The target was the cyclic nucleotide-binding domain protein of Bacteriovorax sp. Seq25_V, possibly a single domain of a longer chain.

Target sequence: MTFDIEDNTLHQLRERGEHITYTATSNLFYEGQIPVVAYLVISGNIHLTKNKKIKKTIGSGCLLGVKELLNNQPVNYSAVIMPGSDICFLSRSDFNEIIENEDDLSDKISQLLAI

The site was a face of strands and loops with helices at its edge. Ile20, Tyr22, Val36, Val37, Tyr39 and Phe89 formed a hydrophobic patch, bordered on one side by the exposed backbone of Thr21, Thr23, Asn27 and Leu28, and on the other by polar residues including Glu18, Ser91, Arg92, Ser93 and Asp94. The design was a 94-residue helical minibinder that met this face mainly with its first two helices.

Starting design: SLDRRLERAFLYFLLELDQKLPEKRGAMYRAFGRFRALRERSGSSDLDPLIREAASFIAAFAPNVSEEEAEELLRRFLASGETPEDAYEEVLRR

All structures and outcomes here were computed from predicted models, and none was measured in an assay. Each trial was built on and compared with the best design so far, called the parent.

The first trial was Q19E, which seemed to hurt predicted binding badly. The binder's Gln19, on helix 1, had hydrogen-bonded to the backbone of target Thr21 and Thr23 while resting against Tyr22. The variant could not be placed reliably on the target. Glutamate has nearly the same shape but cannot donate a hydrogen bond, so the likely cause was a lost donor and an unpartnered charge beside the target's backbone.

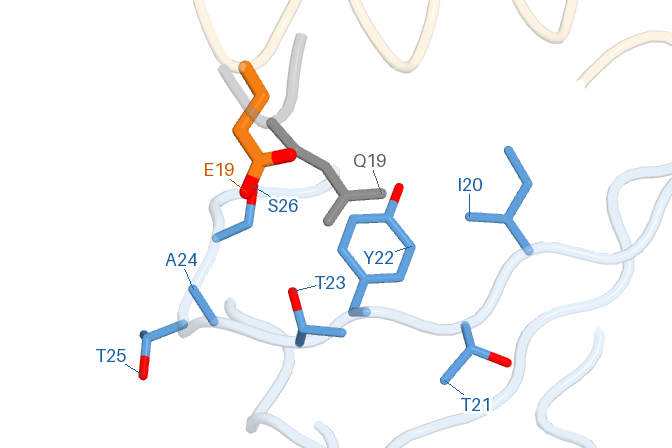
Q19E beside target Thr21, Tyr22 and Thr23, with the old side chain in gray, the new one in orange and target residues in blue. Here and below, any dashes link polar atoms that lie close in one sampled model; the discussion ignores those that don't recur across predictions.

Relative to the parent, R8Y/L15M/E85T greatly weakened the predicted association. On helix 1, Arg8 had bonded to the backbone of target Arg16 and formed a salt bridge with Asp94, and Leu15 had lain against target Tyr39 and Phe89. Glu85, on helix 5, had no lasting contact. No dependable complex emerged. Tyrosine cannot keep a salt bridge, which made position 8 a suspect, but the substitutions could not be separated.

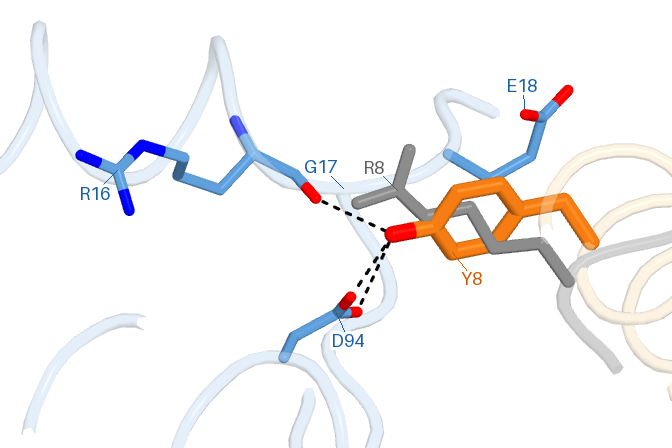
R8Y with target Arg16, Gly17, Glu18 and Asp94.

Modeling suggested that L15D/F32R/R36A loosened binding severely, and the binder's position became uncertain. Its Leu15 and Phe32 had covered the hydrophobic patch, the latter reaching from helix 2 to target Val36. Burying charges there would probably be costly. Any relief from removing the binder's Arg36, which sat near the like charge of target Arg92, did not show.

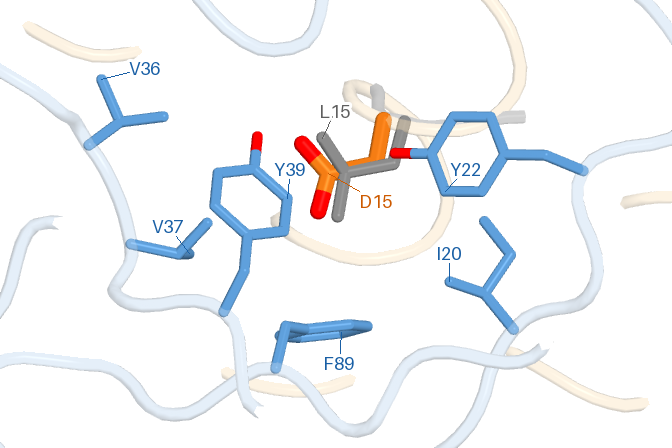
L15D, overlaid on the parent's pose, among target Ile20, Tyr22, Val37, Tyr39 and Phe89.

With G33R, the complex was predicted to be far less stable. The binder's Gly33, on helix 2, had made no steady contact, and the variant had no trustworthy placement, so contacts did not explain the result. One possibility was that a long side chain had no room so near the target's Ile34 and Val36.

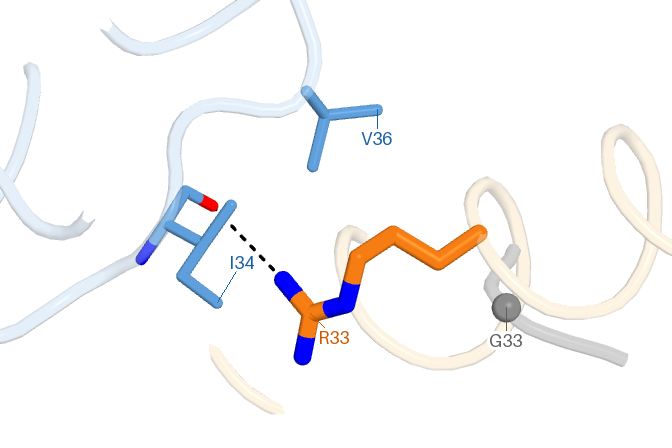
G33R near target Ile34 and Val36.

Engineering in D18N/F32L/E40Q gave what was expected to be a much looser partner. The binder's Asp18 had only grazed target Asn27, Phe32 had leaned on target Val36, and Glu40 had no persistent contact. The model found no convincing way to dock the variant. Shrinking Phe32 may have left a gap, although the trial did not isolate it.

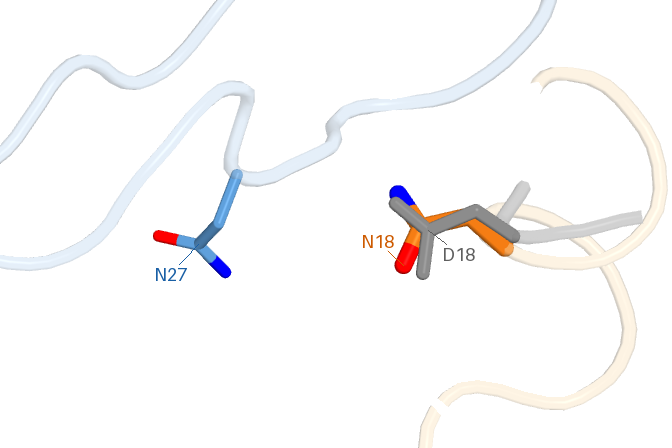
D18N, overlaid on the parent's pose, beside target Asn27.

R4N/Y29L/R39L appeared very harmful to modeled binding, leaving the arrangement of the chains unresolved. The binder's Arg4 had brushed target Ser93 and Glu97, its Tyr29 had touched Val36, and its Arg39 had hydrogen-bonded to Ser93. Two positive charges and an aromatic ring went at once, and no single loss could be blamed.

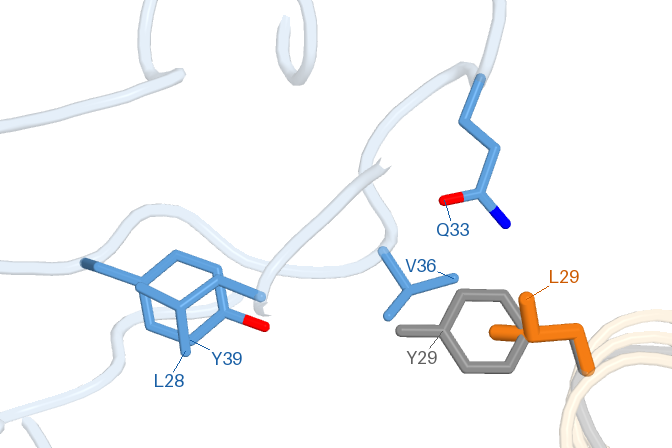
Y29L, overlaid on the parent's pose, with target Leu28, Gln33, Val36 and Tyr39.

Compared with the parent, E7Q/R8M/E16Q sharply weakened the computed association. Along helix 1, Glu7 had hydrogen-bonded to target Ser91, Arg8 had engaged the target's Arg16 backbone and Asp94, and Glu16 had rested on target Ile20. No reliable pose remained. The replacements kept roughly the same length but removed the charges, suggesting that shape alone was not enough at one or more of these positions.

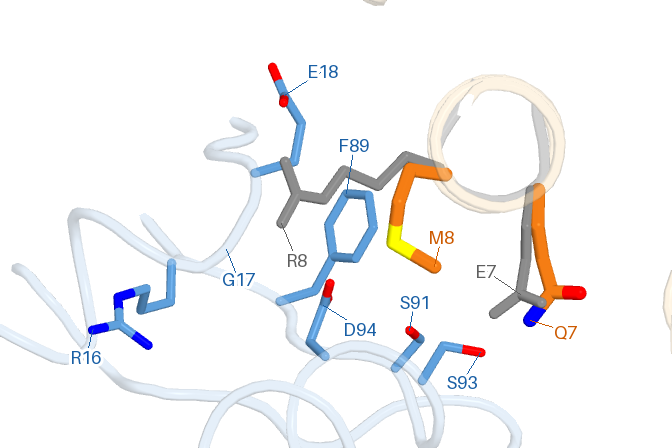
R8M and E7Q, overlaid on the parent's pose, with target Arg16, Glu18, Ser91, Ser93 and Asp94.

The model indicated that R25A made binding far looser. From helix 2, the binder's Arg25 had reached the backbone of target Asn27 and Leu28 and lain along Tyr30. Alanine has neither that reach nor the hydrogen-bond donors, and the variant did not settle into a credible complex. A long donor side chain probably helped secure this end of the interface.

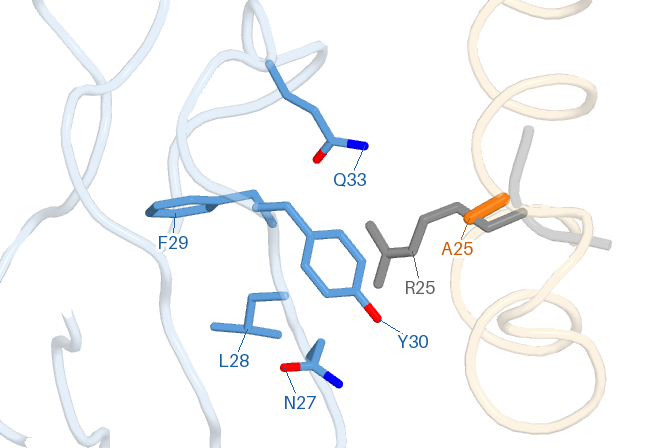
R25A with target Asn27, Leu28 and Tyr30.

Adding Y12L/Q19L/F32Y was predicted to leave the complex much less stable. The binder's Tyr12 had spanned target Ile20 and Phe89, whereas Leu12 reached only Phe89. Leu19 still met target Tyr22 but could not make glutamine's backbone hydrogen bonds, and Tyr32 stayed on Val36. Elsewhere the binder's Leu15 lost target Tyr39 and its Arg25 lost the Leu28 backbone, though Glu7 gained a bond to Ser93. Thinner hydrophobic coverage and missing backbone bonds plausibly both contributed.

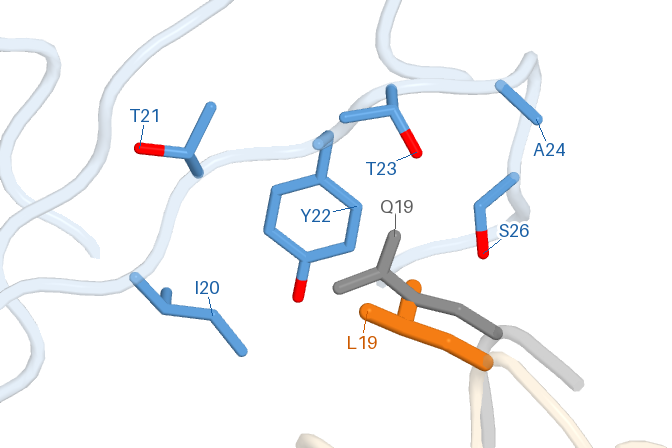
Q19L beside target Thr21, Tyr22 and Thr23.

With R39H built in, the target was expected to find the binder a tighter partner. The binder's Arg39, on helix 2, had hydrogen-bonded to target Ser93, which histidine only skimmed. The gains lay elsewhere: the binder's Glu7 bonded to Ser93, Arg4 settled against target Glu97, and Arg25 bonded to target Gln33. A shorter, mostly neutral residue may have freed Ser93 and reduced the positive charge near target Arg92. This variant became the parent.

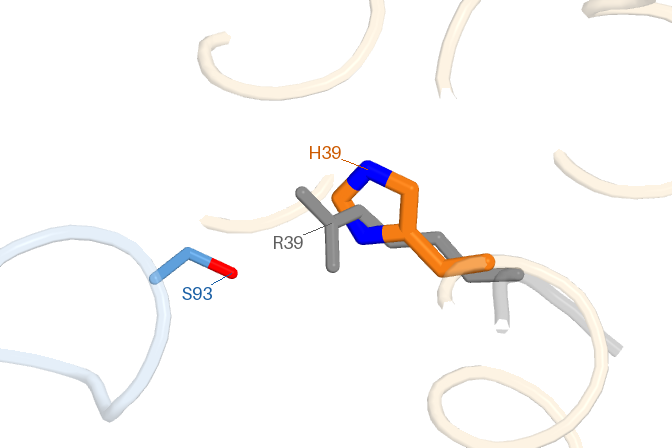
R39H beside target Ser93.

Y29D/E40D/E85K seemed to help predicted binding. The binder's Asp29 kept the contact that Tyr29 had made with target Val36, Asp40 gave up a salt bridge that Glu40 made with target Arg92 in this parent, and Lys85, like Glu85, had no regular contact. The binder's Arg8 gained contact with target Glu18, Gln19 added a hydrogen bond to Thr23, and Arg4 shifted from Glu97 toward Ser93, while Arg25 let go of Asn27. The substituted residues' own contacts did not explain the gain, which may have come from a small reseating of the binder. All three were carried forward into the new parent.

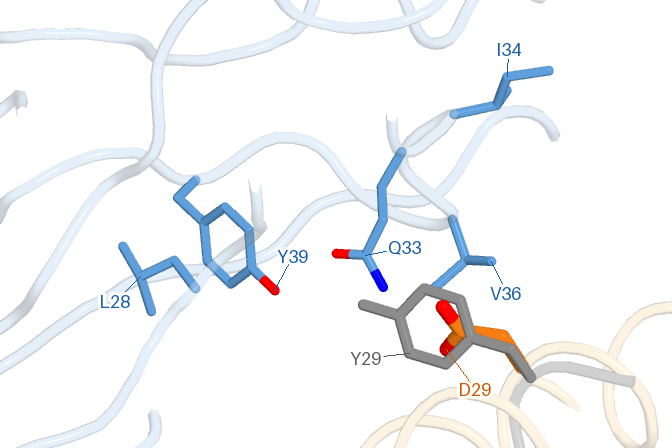
Y29D with target Leu28, Gln33, Val36 and Tyr39.

Relative to this parent, Q19E strongly weakened the predicted association. The binder's Gln19 had held its backbone bonds to target Thr21 and Thr23, the added Thr23 bond and the contact with Tyr22. With glutamate, the model again failed to locate the binder with confidence. The same result in two backgrounds supported the need for a neutral, hydrogen-donating amide.

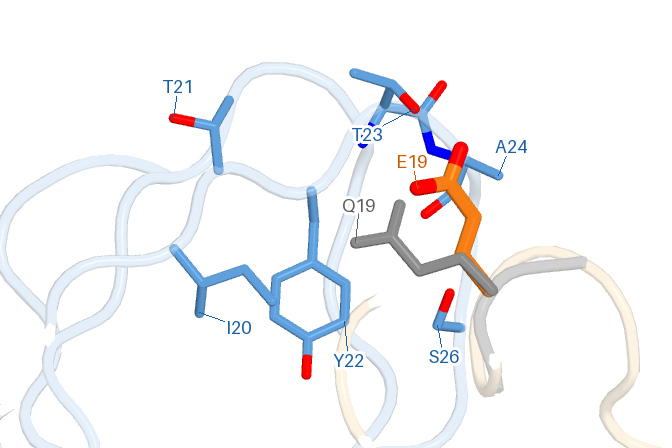
Q19E, overlaid on the parent's pose, beside target Thr21, Tyr22 and Thr23.

The prediction for E7N/L15M/E16L was much looser binding, with no well-defined complex. The binder's Glu7 had bonded to target Ser91 and Ser93, Leu15 had sat on Tyr39 and Phe89, and Glu16 on Ile20. Asparagine may have been too short to reach the serines. L15M had also been in an earlier losing combination, but was never tested alone.

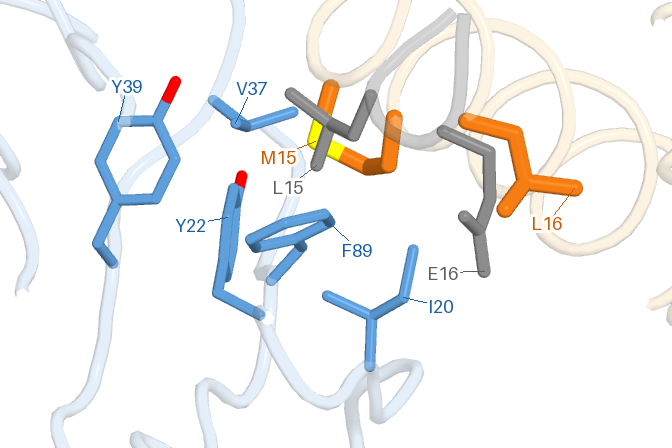
L15M and E16L with target Ile20, Tyr22, Tyr39 and Phe89.

Once the binder acquired L11I/Y12H/R36M, the modeled complex was less stable. Ile11 kept leucine's contacts with target Val37 and Phe89, and His12 kept tyrosine's with Ile20 and Phe89. Met36 removed the positive charge near target Arg92 and lightly touched Ser93. However, the binder's Arg8 lost its contact with target Gly17 and Glu18, including a salt bridge to the latter. Altered side-chain shapes on helix 1 may have shifted it slightly.

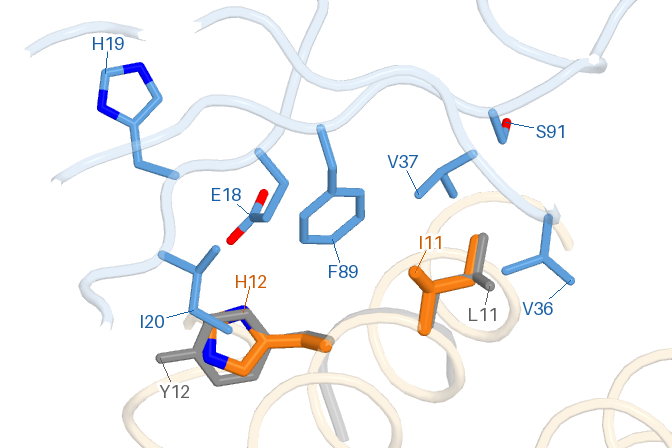
Y12H and L11I with target Glu18, Ile20, Val37 and Phe89.

D18N on its own was expected to leave the binder an essentially unchanged partner. Where its Asp18 had scarcely met target Asn27, asparagine hydrogen-bonded to that residue's backbone. The binder's Leu11 also gained target Val36, and Arg25 a bond to the Leu28 backbone. These additions brought no clear benefit, and the parent was kept. The result hinted that F32L or E40Q had caused the earlier loss alongside D18N, although that parent was different.

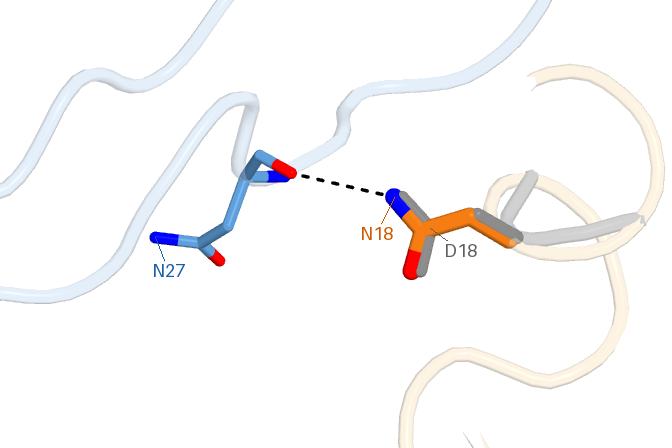
D18N beside target Asn27.

R25F/D29L/F32Y looked very damaging to computed binding. The binder's Arg25, which in this parent hydrogen-bonded to target Tyr39, became a ring lying against Tyr30. Leu29 and Tyr32 both stayed on target Val36. Farther away, the binder's Glu7 lost its bond to Ser91, and Arg8 lost target Gly17 and the Glu18 salt bridge. As with R25A, a missing donor at position 25 was a plausible cause, but the other substitutions may have contributed.

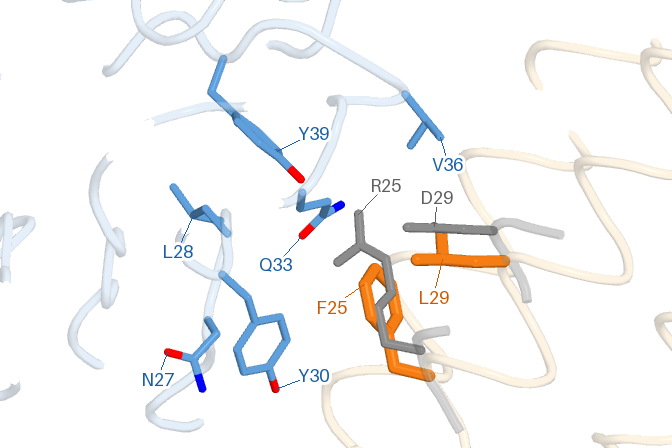
R25F and D29L with target Tyr30, Gln33, Val36 and Tyr39.

Against the parent, R8G drastically weakened the modeled association. The binder's Arg8 had bonded to the backbone of target Arg16, lain along Gly17 and Glu18, and formed salt bridges with Glu18 and Asp94. Glycine offers none of this and tends to destabilize helices, and no secure placement was found. Together with the tyrosine and methionine combinations, this pointed to a need for a long, positively charged side chain.

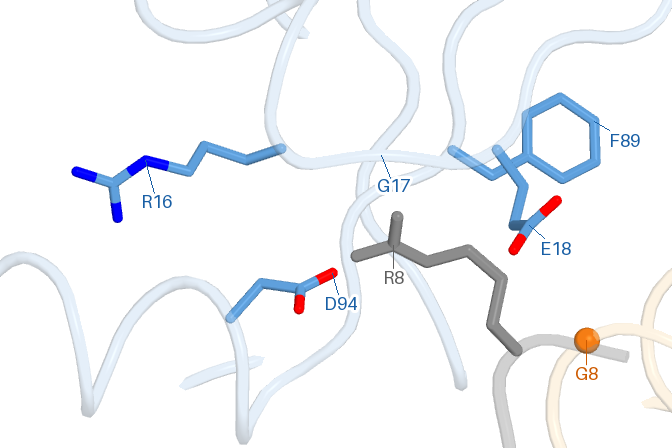
R8G with target Arg16, Gly17, Glu18 and Asp94.

Modeling suggested that Y12N loosened binding greatly and left the binder without a clear position. Its Tyr12 had covered target Ile20 and Phe89, which a small polar amide probably could not do. The leucine and histidine variants had also lost, though in combinations, consistent with a preference for a large aromatic ring.

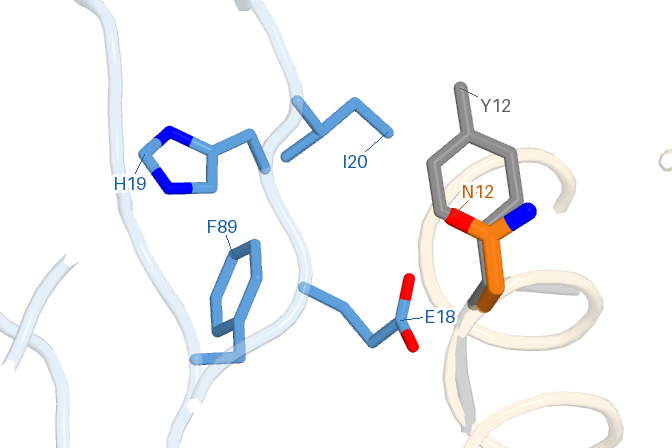
Y12N with target Ile20 and Phe89.

The best design was the start plus Y29D/R39H/E40D/E85K. It was predicted to bind far better than the start, with a confidently modeled interface.

Final design: SLDRRLERAFLYFLLELDQKLPEKRGAMDRAFGRFRALHDRSGSSDLDPLIREAASFIAAFAPNVSEEEAEELLRRFLASGETPKDAYEEVLRR

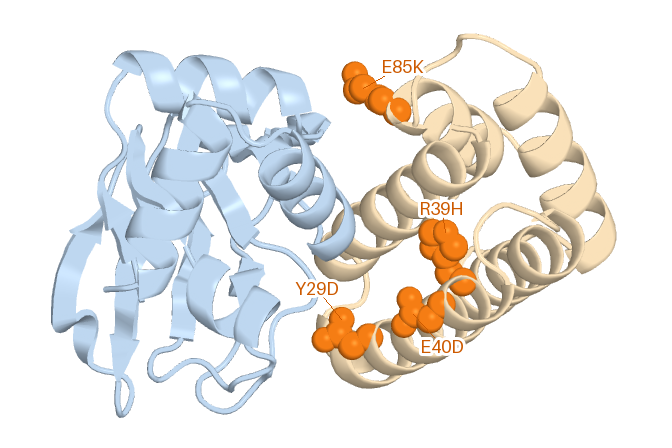
The final complex, with the target in pale blue, the binder in pale orange and side chains that differ from the start as orange spheres.

For this target, the predictions favored a hydrophobic helix face held between polar anchors. The clearest requirements on the binder were a long cation at position 8 for target Glu18 and Asp94, a large aromatic at 12 over Ile20 and Phe89, a neutral amide at 19 for the Thr21 and Thr23 backbone, and a long hydrogen-bond donor at 25, whose target partner varied between models. The binder's Leu11, Leu15 and Phe32 completed the hydrophobic cover, and its Glu7 bonded to target Ser91 and Ser93, though these positions were changed only in combinations.

The predictions disfavored an acid at binder position 19, arginine in place of Gly33, and cutting back Arg8, Tyr12 or Arg25. Charges on the hydrophobic patch were also suspect, although Asp29 was accommodated beside target Val36. The modeled gains came from changes around the rim, with histidine preferred to arginine at binder position 39 and Y29D/E40D/E85K favored as a set.